Mutating a nanobody against barrier-to-autointegration factor

The target is barrier-to-autointegration factor from Bdelloidea, possibly a single domain of it: MSSTTSQKFRDFTSEPLKDKQLNEVPGLGPKLASNLEQSGITKAYELLGIYLTLLKNKEYFELWIRDNAGANRHQAKQCADSIDAFCSQFL

The starting nanobody, numbered sequentially along its chain: EVQLVESGGGLVQAGGSLGLSCSASGLDGDPLIDGWYRQAPGKQREFVARILSGGSISYADTVKGRFTISRDNAKNTVYLQMNSLKPEDTAVYYCSSWQVKSTQYWGQGTLVTVSS

Predicted structure:
């Protein structure tokens, strides 16, 4: 099932990021958001900062999310796809 | 190949200070993300501090105000200054680095023991 058809994905990729919380990012539920907060990431824009620091490398970002949030492969892919699609739309 | 070597670990009394360093060699470019993690016996490895190539720094809540991460690009060395140490800070401390053309590298770890 593709994450690109969800309402959460459409909302995230179609509007400005502003101060969105981590739980507004596709693939990130309450547990993963809590893990990221313990890893020093509290807002969606900080997660975008990691992605950009990794030079928009989706594969590296997926590995980073798995290591720092405890995401599984599917969750990491959902998160990376949404961040990448946001960047393609606005950057 | 990239190698990361931690140093500065040891035994320290509660309330004391230690400075850790992580020397990198064999770099294939500038590091993108450098960090410190720690693992206490029987526990999962946890985040301590991170410094991004752009200069942004993050800390785990449990160490904010007590620990300071810094980087000397000329020496390819990342530091972790640990002040006001507590027995709960006892762990093996690992440095890590994300490189331009590689995934994440890890050091072998340095043991920090904080006695009460």
């Amino acid at each position: 099932m593709s994450s690109t058809t969800s309402q959460k994905f459409r909302d995230f990729t179609s509007e400005p990021l502003k101060d969105k919380q981590l739980n507004e990012v596709p693939g990130l539920g309450p547990k993963l958001a809590s893990n990221l907060e313990q890893s020093g990431i509290t807002k969606a824009y900080e997660l975008l900062g990691i992605y950009l620091t990794l030079l928009k490398n989706k594969e590296y970002f997926e590995l980073w999310i798995r290591d720092n949030a405890g995401a599984n492969r599917h969750q990491a892919k959902q998160c990376a796809d949404s961040i990448d699609a946001f960047c393609s739309q606005f950057l | 190949e990239v190698q990361l070597v931690e140093s500065g670990g040891g035994l320290v009394q509660a309330g004391g200070s230690l400075g850790l360093s992580c020397s990198a060699s064999g770099l294939d470019g500038d590091p993108l993300i450098d960090g410190w993690y720690r693992q206490a016996p029987g526990k999962q490895r946890e985040f301590v501090a991170r410094i991004l190539s752009g200069g942004s720094i993050s800390y785990a809540d449990t160490v904010k105000g007590r620990f300071t991460i810094s980087r000397d690009n000329a020496k390819n060395t990342v530091y972790l200054q640990m002040n006001s140490l507590k027995p709960e800070d006892t762990a093996v401390y690992y440095c890590s680095s994300w490189q331009v053309k590689s995934t994440q590298y890890w050091g072998q770890g340095t043991l920090v023991t904080v006695s009460s």

Every structure and every effect on binding here is a computer prediction, not a measurement.

Problem 1. What does L52E+Q104K, in CDR2 and CDR3, do to the starting design?

Solution. Predicted affinity falls. Binder Leu52 originally rests against target Ile50, while binder Gln104 only brushes target Asp67. The mutant cannot be placed reliably, so its contacts are unknown. A charge beside nonpolar Ile50 may be costly, but either mutation could be responsible.

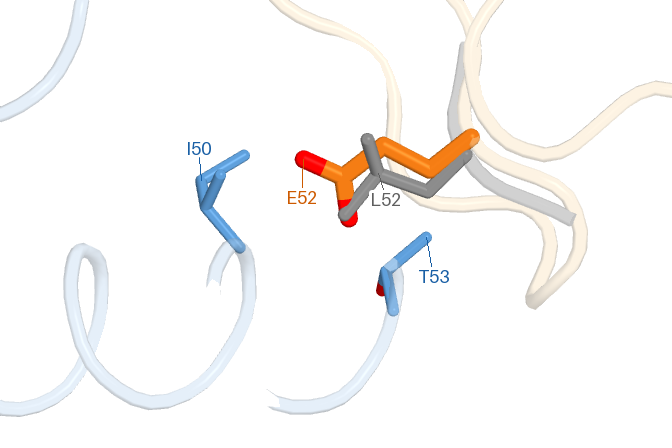
L52E near target Ile50 and Thr53, with the old side chain gray, the new one orange and target residues blue. Here and below, any dashes link polar atoms that lie close in one sampled model; the text goes by what most predictions agree on, which may be fewer bonds.

Problem 2. How does the starting design respond to L32N+S102T, in CDR1 and CDR3?

Solution. The modelled interaction gets much weaker. Binder Leu32 lies against target Leu54 and Leu55, and the backbone of binder Ser102 hydrogen-bonds to target Tyr60. No dependable pose emerges for the mutant. Polar asparagine is plausibly a poor partner for two leucines, though threonine's added branch could also disturb CDR3.

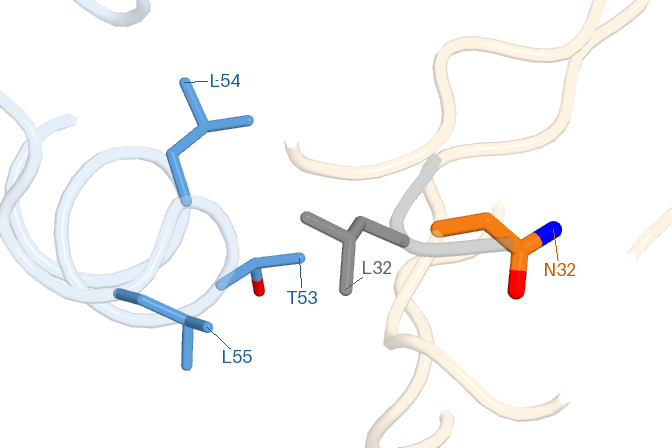
L32N with target Thr53, Leu54 and Leu55.

Problem 3. What happens with S102L alone?

Solution. Predicted affinity decreases sharply, and the binder's placement becomes uncertain. Binder Ser102 bonds to target Tyr60 through its backbone, which leucine could also do in principle. The larger side chain may crowd the interface or change the loop's shape.

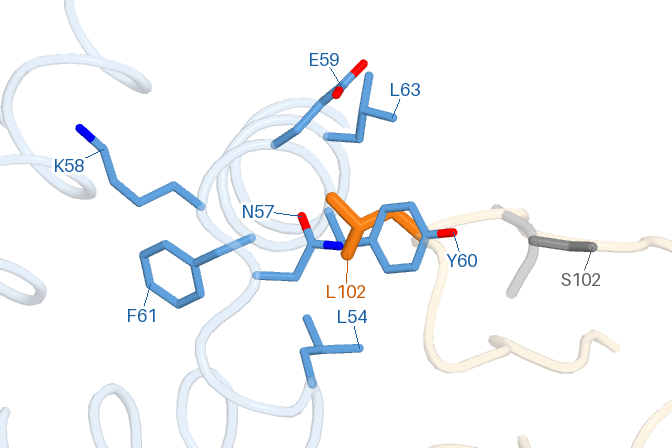
S102L laid onto the earlier pose, with target residues including Leu54, Tyr60 and Leu63.

Problem 4. Where does the CDR3 pair W98L+T103F rank?

Solution. It scores far below the starting design. Binder Trp98 spans target Leu54, Tyr60, Leu63 and Trp64, and binder Thr103 meets Tyr60 and Leu63. The mutant has no trustworthy pose. Leucine probably covers less of this hydrophobic patch and phenylalanine may be too bulky, but the effects cannot be separated.

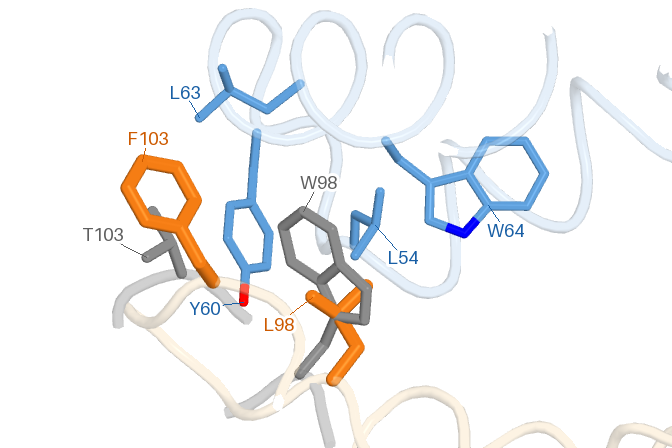
W98L+T103F with target Leu54, Tyr60, Leu63 and Trp64.

Problem 5. What is the effect of I33Y in CDR1?

Solution. Predicted affinity falls steeply. Binder Ile33 sits against Ile50, Thr53 and Leu54 on a target helix, and with tyrosine the complex is no longer modelled convincingly. Its hydroxyl may be unwelcome on this largely nonpolar surface, or the ring may not fit among its present neighbours.

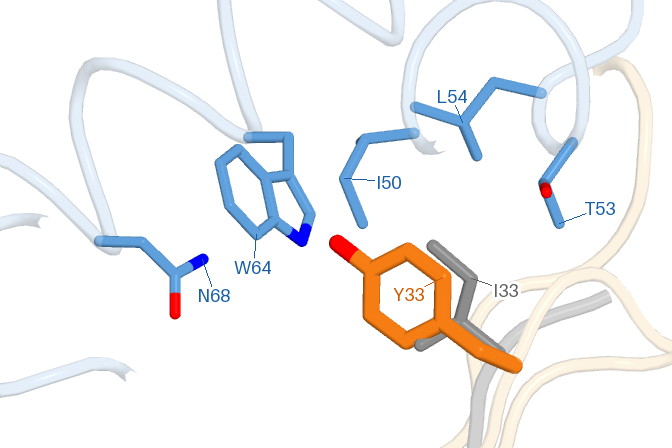
I33Y laid onto the earlier pose, with target Ile50, Thr53, Leu54, Trp64 and Asn68.

Problem 6. How does T103G+Q104N in CDR3 compare with the starting design?

Solution. Predicted affinity rises, and both mutations are carried forward. Binder Gly103 gives up threonine's packing on target Tyr60 and Leu63 and just grazes Asp67. Binder Asn104 hydrogen-bonds to target Asn68, where glutamine only brushed Asp67.

Elsewhere, binder Trp98 gains a hydrogen bond to target Asp67, binder Val100 meets target Tyr60, and binder Arg50 reaches target Ile41, while binder Leu32 loses its packing on target Leu54. Glycine's flexibility and the shorter amide may let CDR3 settle differently, though this step tests neither alone.

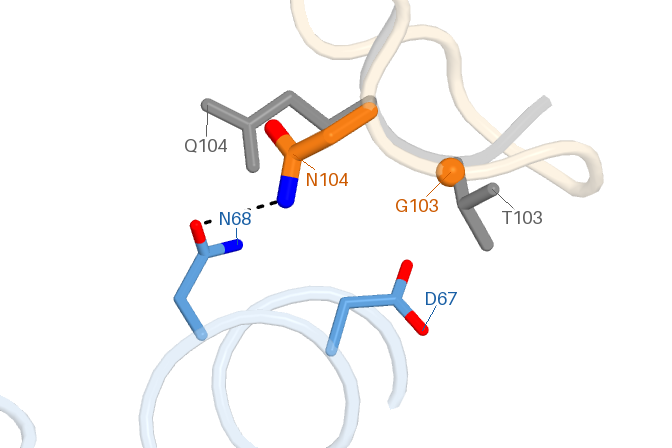
T103G+Q104N with target Asp67 and Asn68, the old binder laid onto the new pose.

Problem 7. What does S53T+W98Y, in CDR2 and CDR3, do to the best design so far?

Solution. The modelled interaction gets weaker. Serine and threonine at binder position 53 both make only glancing contact with target Thr53. Binder Tyr98 keeps the hydrogen bond to target Asp67 and packs against Trp64 and Asp67, but lacks tryptophan's contacts with Leu54 and Leu63. Binder Ile33 also loses contact with target Trp64. Reduced hydrophobic coverage is a likely cause.

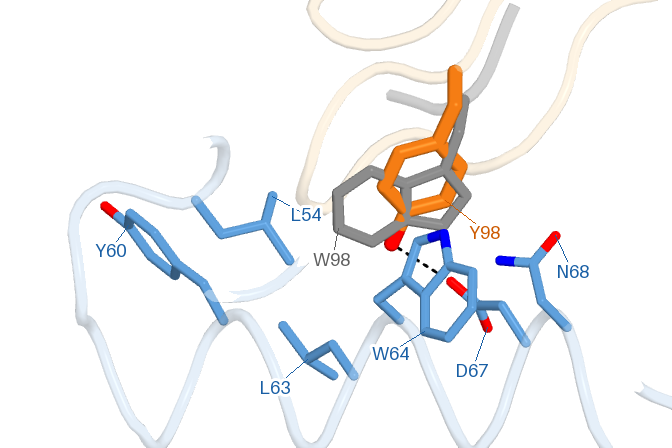
W98Y with target residues including Leu54, Leu63, Trp64 and Asp67.

Problem 8. How does W98Y fare on its own?

Solution. Predicted affinity decreases. Binder Tyr98 hydrogen-bonds to target Asp67 and to the backbone of Trp64, and binder Lys101 now lies against target Tyr60. Yet target Leu54 and Leu63 are again beyond the smaller ring's reach. Extra polar bonding apparently does not make up for tryptophan's broad surface.

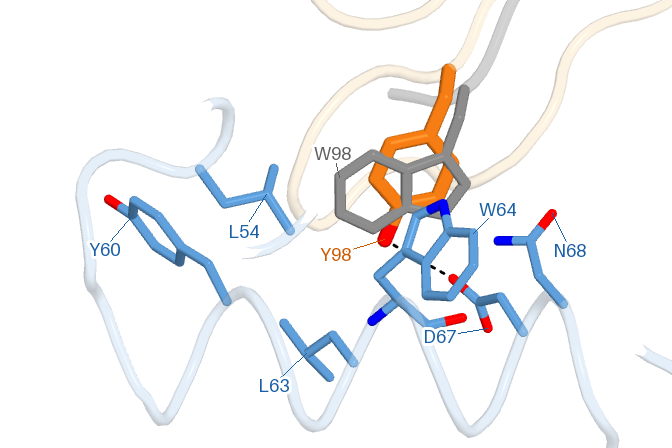
W98Y alone, with target residues including Leu54, Leu63, Trp64 and Asp67.

Problem 9. Which way does L32I+G103N, in CDR1 and CDR3, move the prediction?

Solution. The pair scores far below the best design so far. Before and after, binder residue 32 skims target Thr53 and Leu54, and binder residue 103 skims target Asp67, so the contacts offer no explanation. Losing glycine's freedom, or adding a branch near the backbone at 32, might strain a loop.

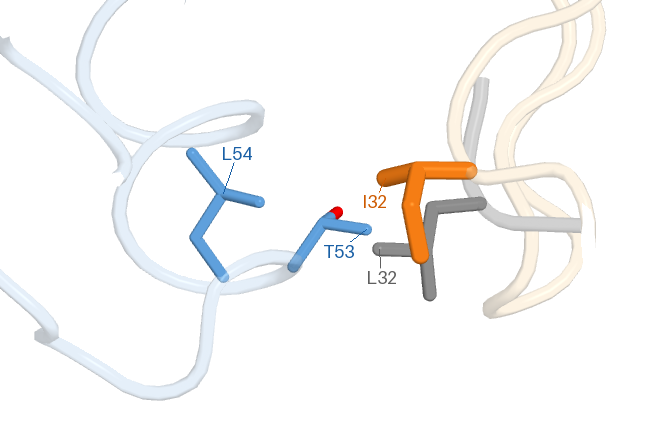
L32I with target Thr53 and Leu54.

Problem 10. What follows from V100P in CDR3?

Solution. Predicted affinity increases, and the mutation is kept. Binder Pro100 rests on target Tyr60 just as valine did, so no new contact accounts for the gain. Proline often stacks well on aromatic rings, and its rigidity may hold the loop in a useful shape.

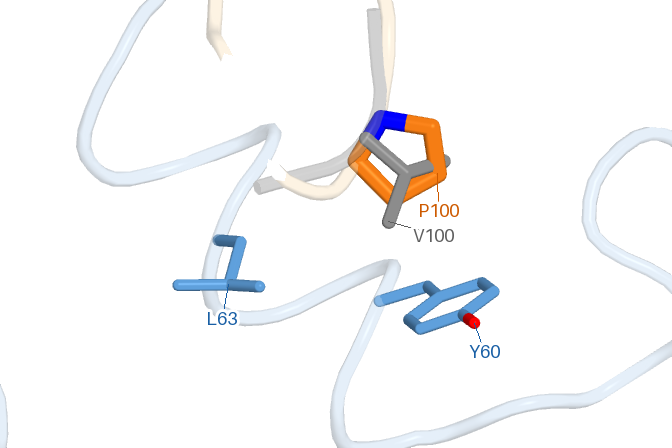
V100P with target Tyr60 and Leu63.

Problem 11. How does the design take N104Y in CDR3?

Solution. Predicted affinity is essentially unchanged, so asparagine stays. Binder Tyr104 preserves the hydrogen bond to target Asn68 and adds packing against it. The position seems to have room for a ring without benefiting from one.

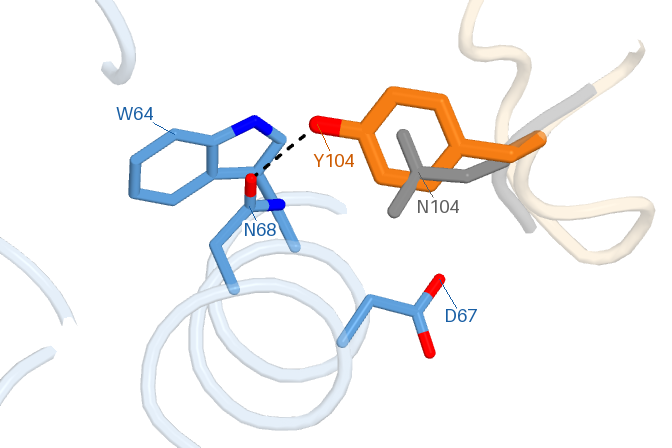
N104Y with target Trp64, Asp67 and Asn68.

Problem 12. What about N104R at the same position?

Solution. Here the modelled interaction gets weaker. Binder Arg104 still hydrogen-bonds to target Asn68, so that bond alone cannot explain the ranking. A long, charged side chain may cost more to immobilise and strip of water than neutral asparagine or tyrosine.

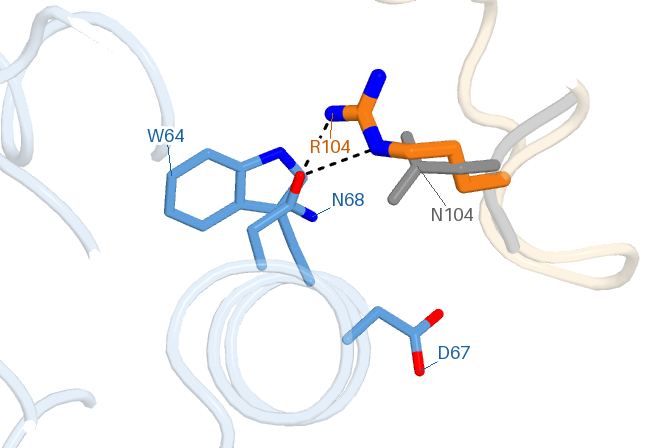
N104R with target Trp64, Asp67 and Asn68.

Problem 13. What results from I33L+S53Y, in CDR1 and CDR2?

Solution. Predicted affinity falls a long way. Binder Leu33 meets target Ile50 and Trp64 as isoleucine did, and binder Tyr53, like serine, hardly reaches target Thr53. These matching contacts do not reveal the cause, or which mutation is behind it.

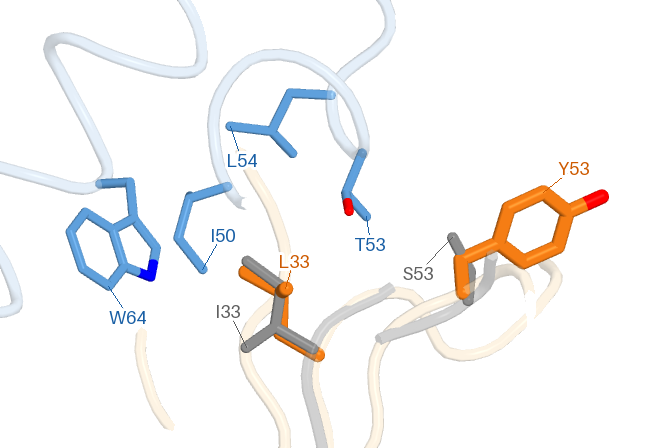
I33L+S53Y with target Ile50, Thr53, Leu54 and Trp64.

Problem 14. Where does I33V+N104K, in CDR1 and CDR3, land?

Solution. It scores below the best design so far. The shorter binder Val33 loses target Ile50 and Trp64 and only grazes Thr53 and Leu54, although binder Leu32 regains its packing on Leu54. Binder Lys104 trades the hydrogen bond to target Asn68 for a salt bridge with Asp67. That charge pair apparently fails to offset the losses, and either mutation could contribute.

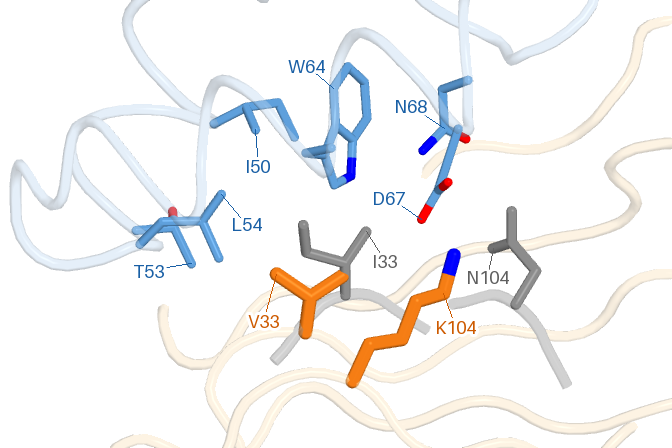
I33V+N104K with target residues including Ile50, Trp64, Asp67 and Asn68.

Problem 15. What does I33P+G103F, in CDR1 and CDR3, do?

Solution. The modelled interaction gets far weaker, and no credible pose remains. Binder Ile33 had packed against target Ile50 and Trp64, with binder Gly103 just touching target Asp67. Proline could distort CDR1, and phenylalanine could prevent a CDR3 shape that glycine allows.

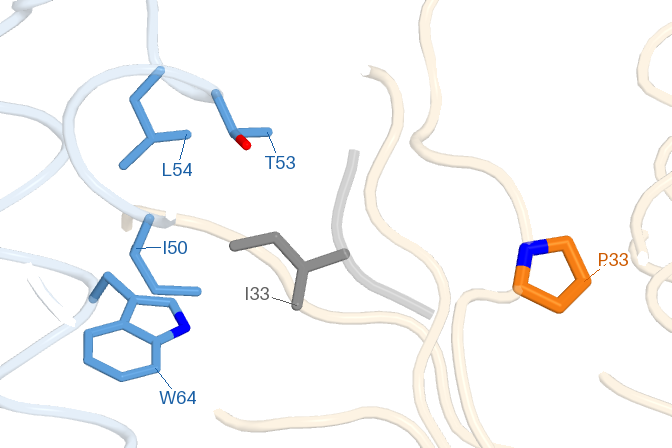
I33P laid onto the earlier pose, with target Ile50, Thr53, Leu54 and Trp64.

Problem 16. How does the CDR2 pair L52I+S58A perform?

Solution. Predicted affinity decreases greatly. Binder Leu52 lightly touches target Gly49, Ile50 and Thr53, whereas Ile52 packs against Thr53. Binder Ala58 loses serine's faint contact with target Glu46. Binder Ile33 also comes away from target Ile50, and binder Arg50 from target Ile41. The branched isoleucine may push its neighbours off the surface, though alanine's share is unknown.

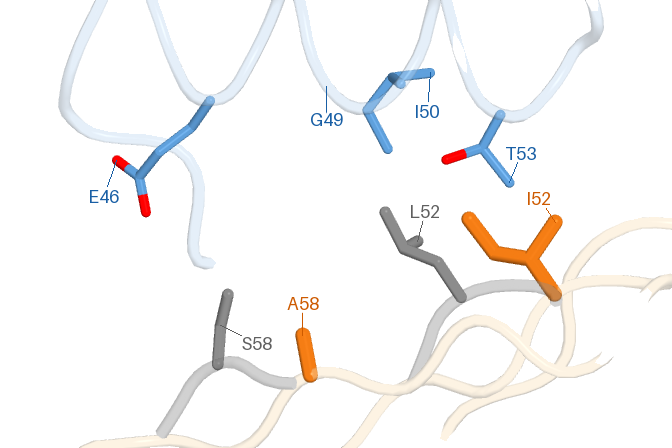
L52I+S58A with target Glu46, Gly49, Ile50 and Thr53.

Problem 17. How does the design respond to I33F+L52G, in CDR1 and CDR2?

Solution. Predicted affinity rises, and both mutations are kept. Binder Phe33 retains isoleucine's contacts with target Ile50 and Trp64 and adds Thr53 and Leu54. Binder Gly52 keeps only a light touch on target Thr53. Binder Leu32 now packs against target Leu54 and Tyr60, and binder Ser56 hydrogen-bonds to target Thr53, while binder Arg50 loses target Ile41 and binder Trp98 loses target Leu54.

Removing the side chain at 52 may make room for a ring at 33. Tyrosine in step 5 had Leu52 in place and also carried a hydroxyl, so either difference could explain the contrast. Neither mutation is tested separately.

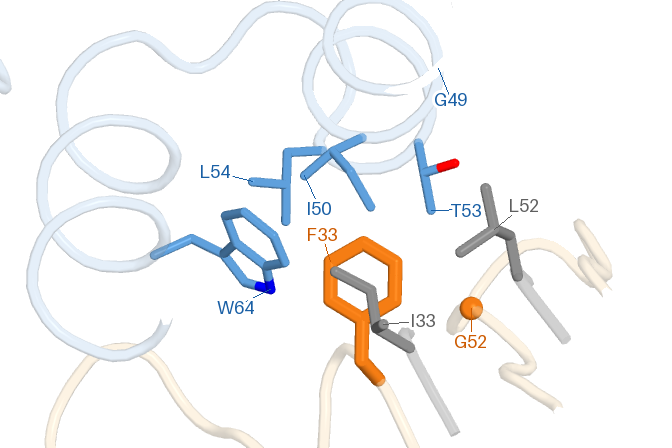
I33F+L52G with target Gly49, Ile50, Thr53, Leu54 and Trp64.

The best design overall carries I33F+L52G+V100P+T103G+Q104N, scores far above the start and has a confidently predicted interface: EVQLVESGGGLVQAGGSLGLSCSASGLDGDPLFDGWYRQAPGKQREFVARIGSGGSISYADTVKGRFTISRDNAKNTVYLQMNSLKPEDTAVYYCSSWQPKSGNYWGQGTLVTVSS

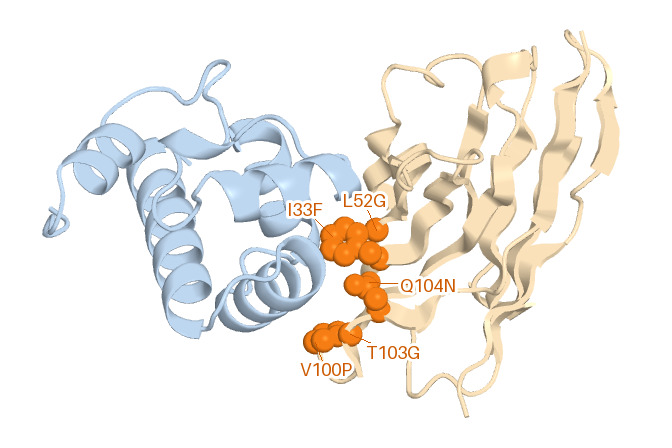
The final complex, with the target pale blue, the binder pale orange and the side chains that differ from the start as orange spheres.

The predictions favor broad nonpolar coverage of the target's helical patch of Ile50, Leu54, Tyr60, Leu63 and Trp64. Binder Phe33, paired with Gly52, covers Ile50, Thr53, Leu54 and Trp64. Tryptophan is preferred at binder position 98, where it meets target Leu63 and Trp64 and hydrogen-bonds to Asp67. Binder Leu32 adds packing on target Leu54 and Tyr60, and rigid binder Pro100 also suits Tyr60.

Around this patch, the predictions favor glycine at binder position 103 together with a neutral hydrogen-bonding side chain at 104, asparagine or tyrosine, facing target Asn68. Binder Ser56 bonds to target Thr53. In the framework, binder Tyr37 and Phe47 lie against target Ser39, whose backbone bonds to Arg50 of CDR2, although none of these four binder positions is tested by mutation.

Single mutations argue against tyrosine at binder position 98, arginine at 104 and, in the starting design, leucine at 102 or tyrosine at 33. Paired mutations suggest, less firmly, avoiding lysine at 104, replacements for Leu32 or Gly103, smaller side chains at 33, and glutamate or isoleucine at 52. An added hydrogen bond or salt bridge does not raise predicted affinity in the variants that give up hydrophobic packing at 33 or 98.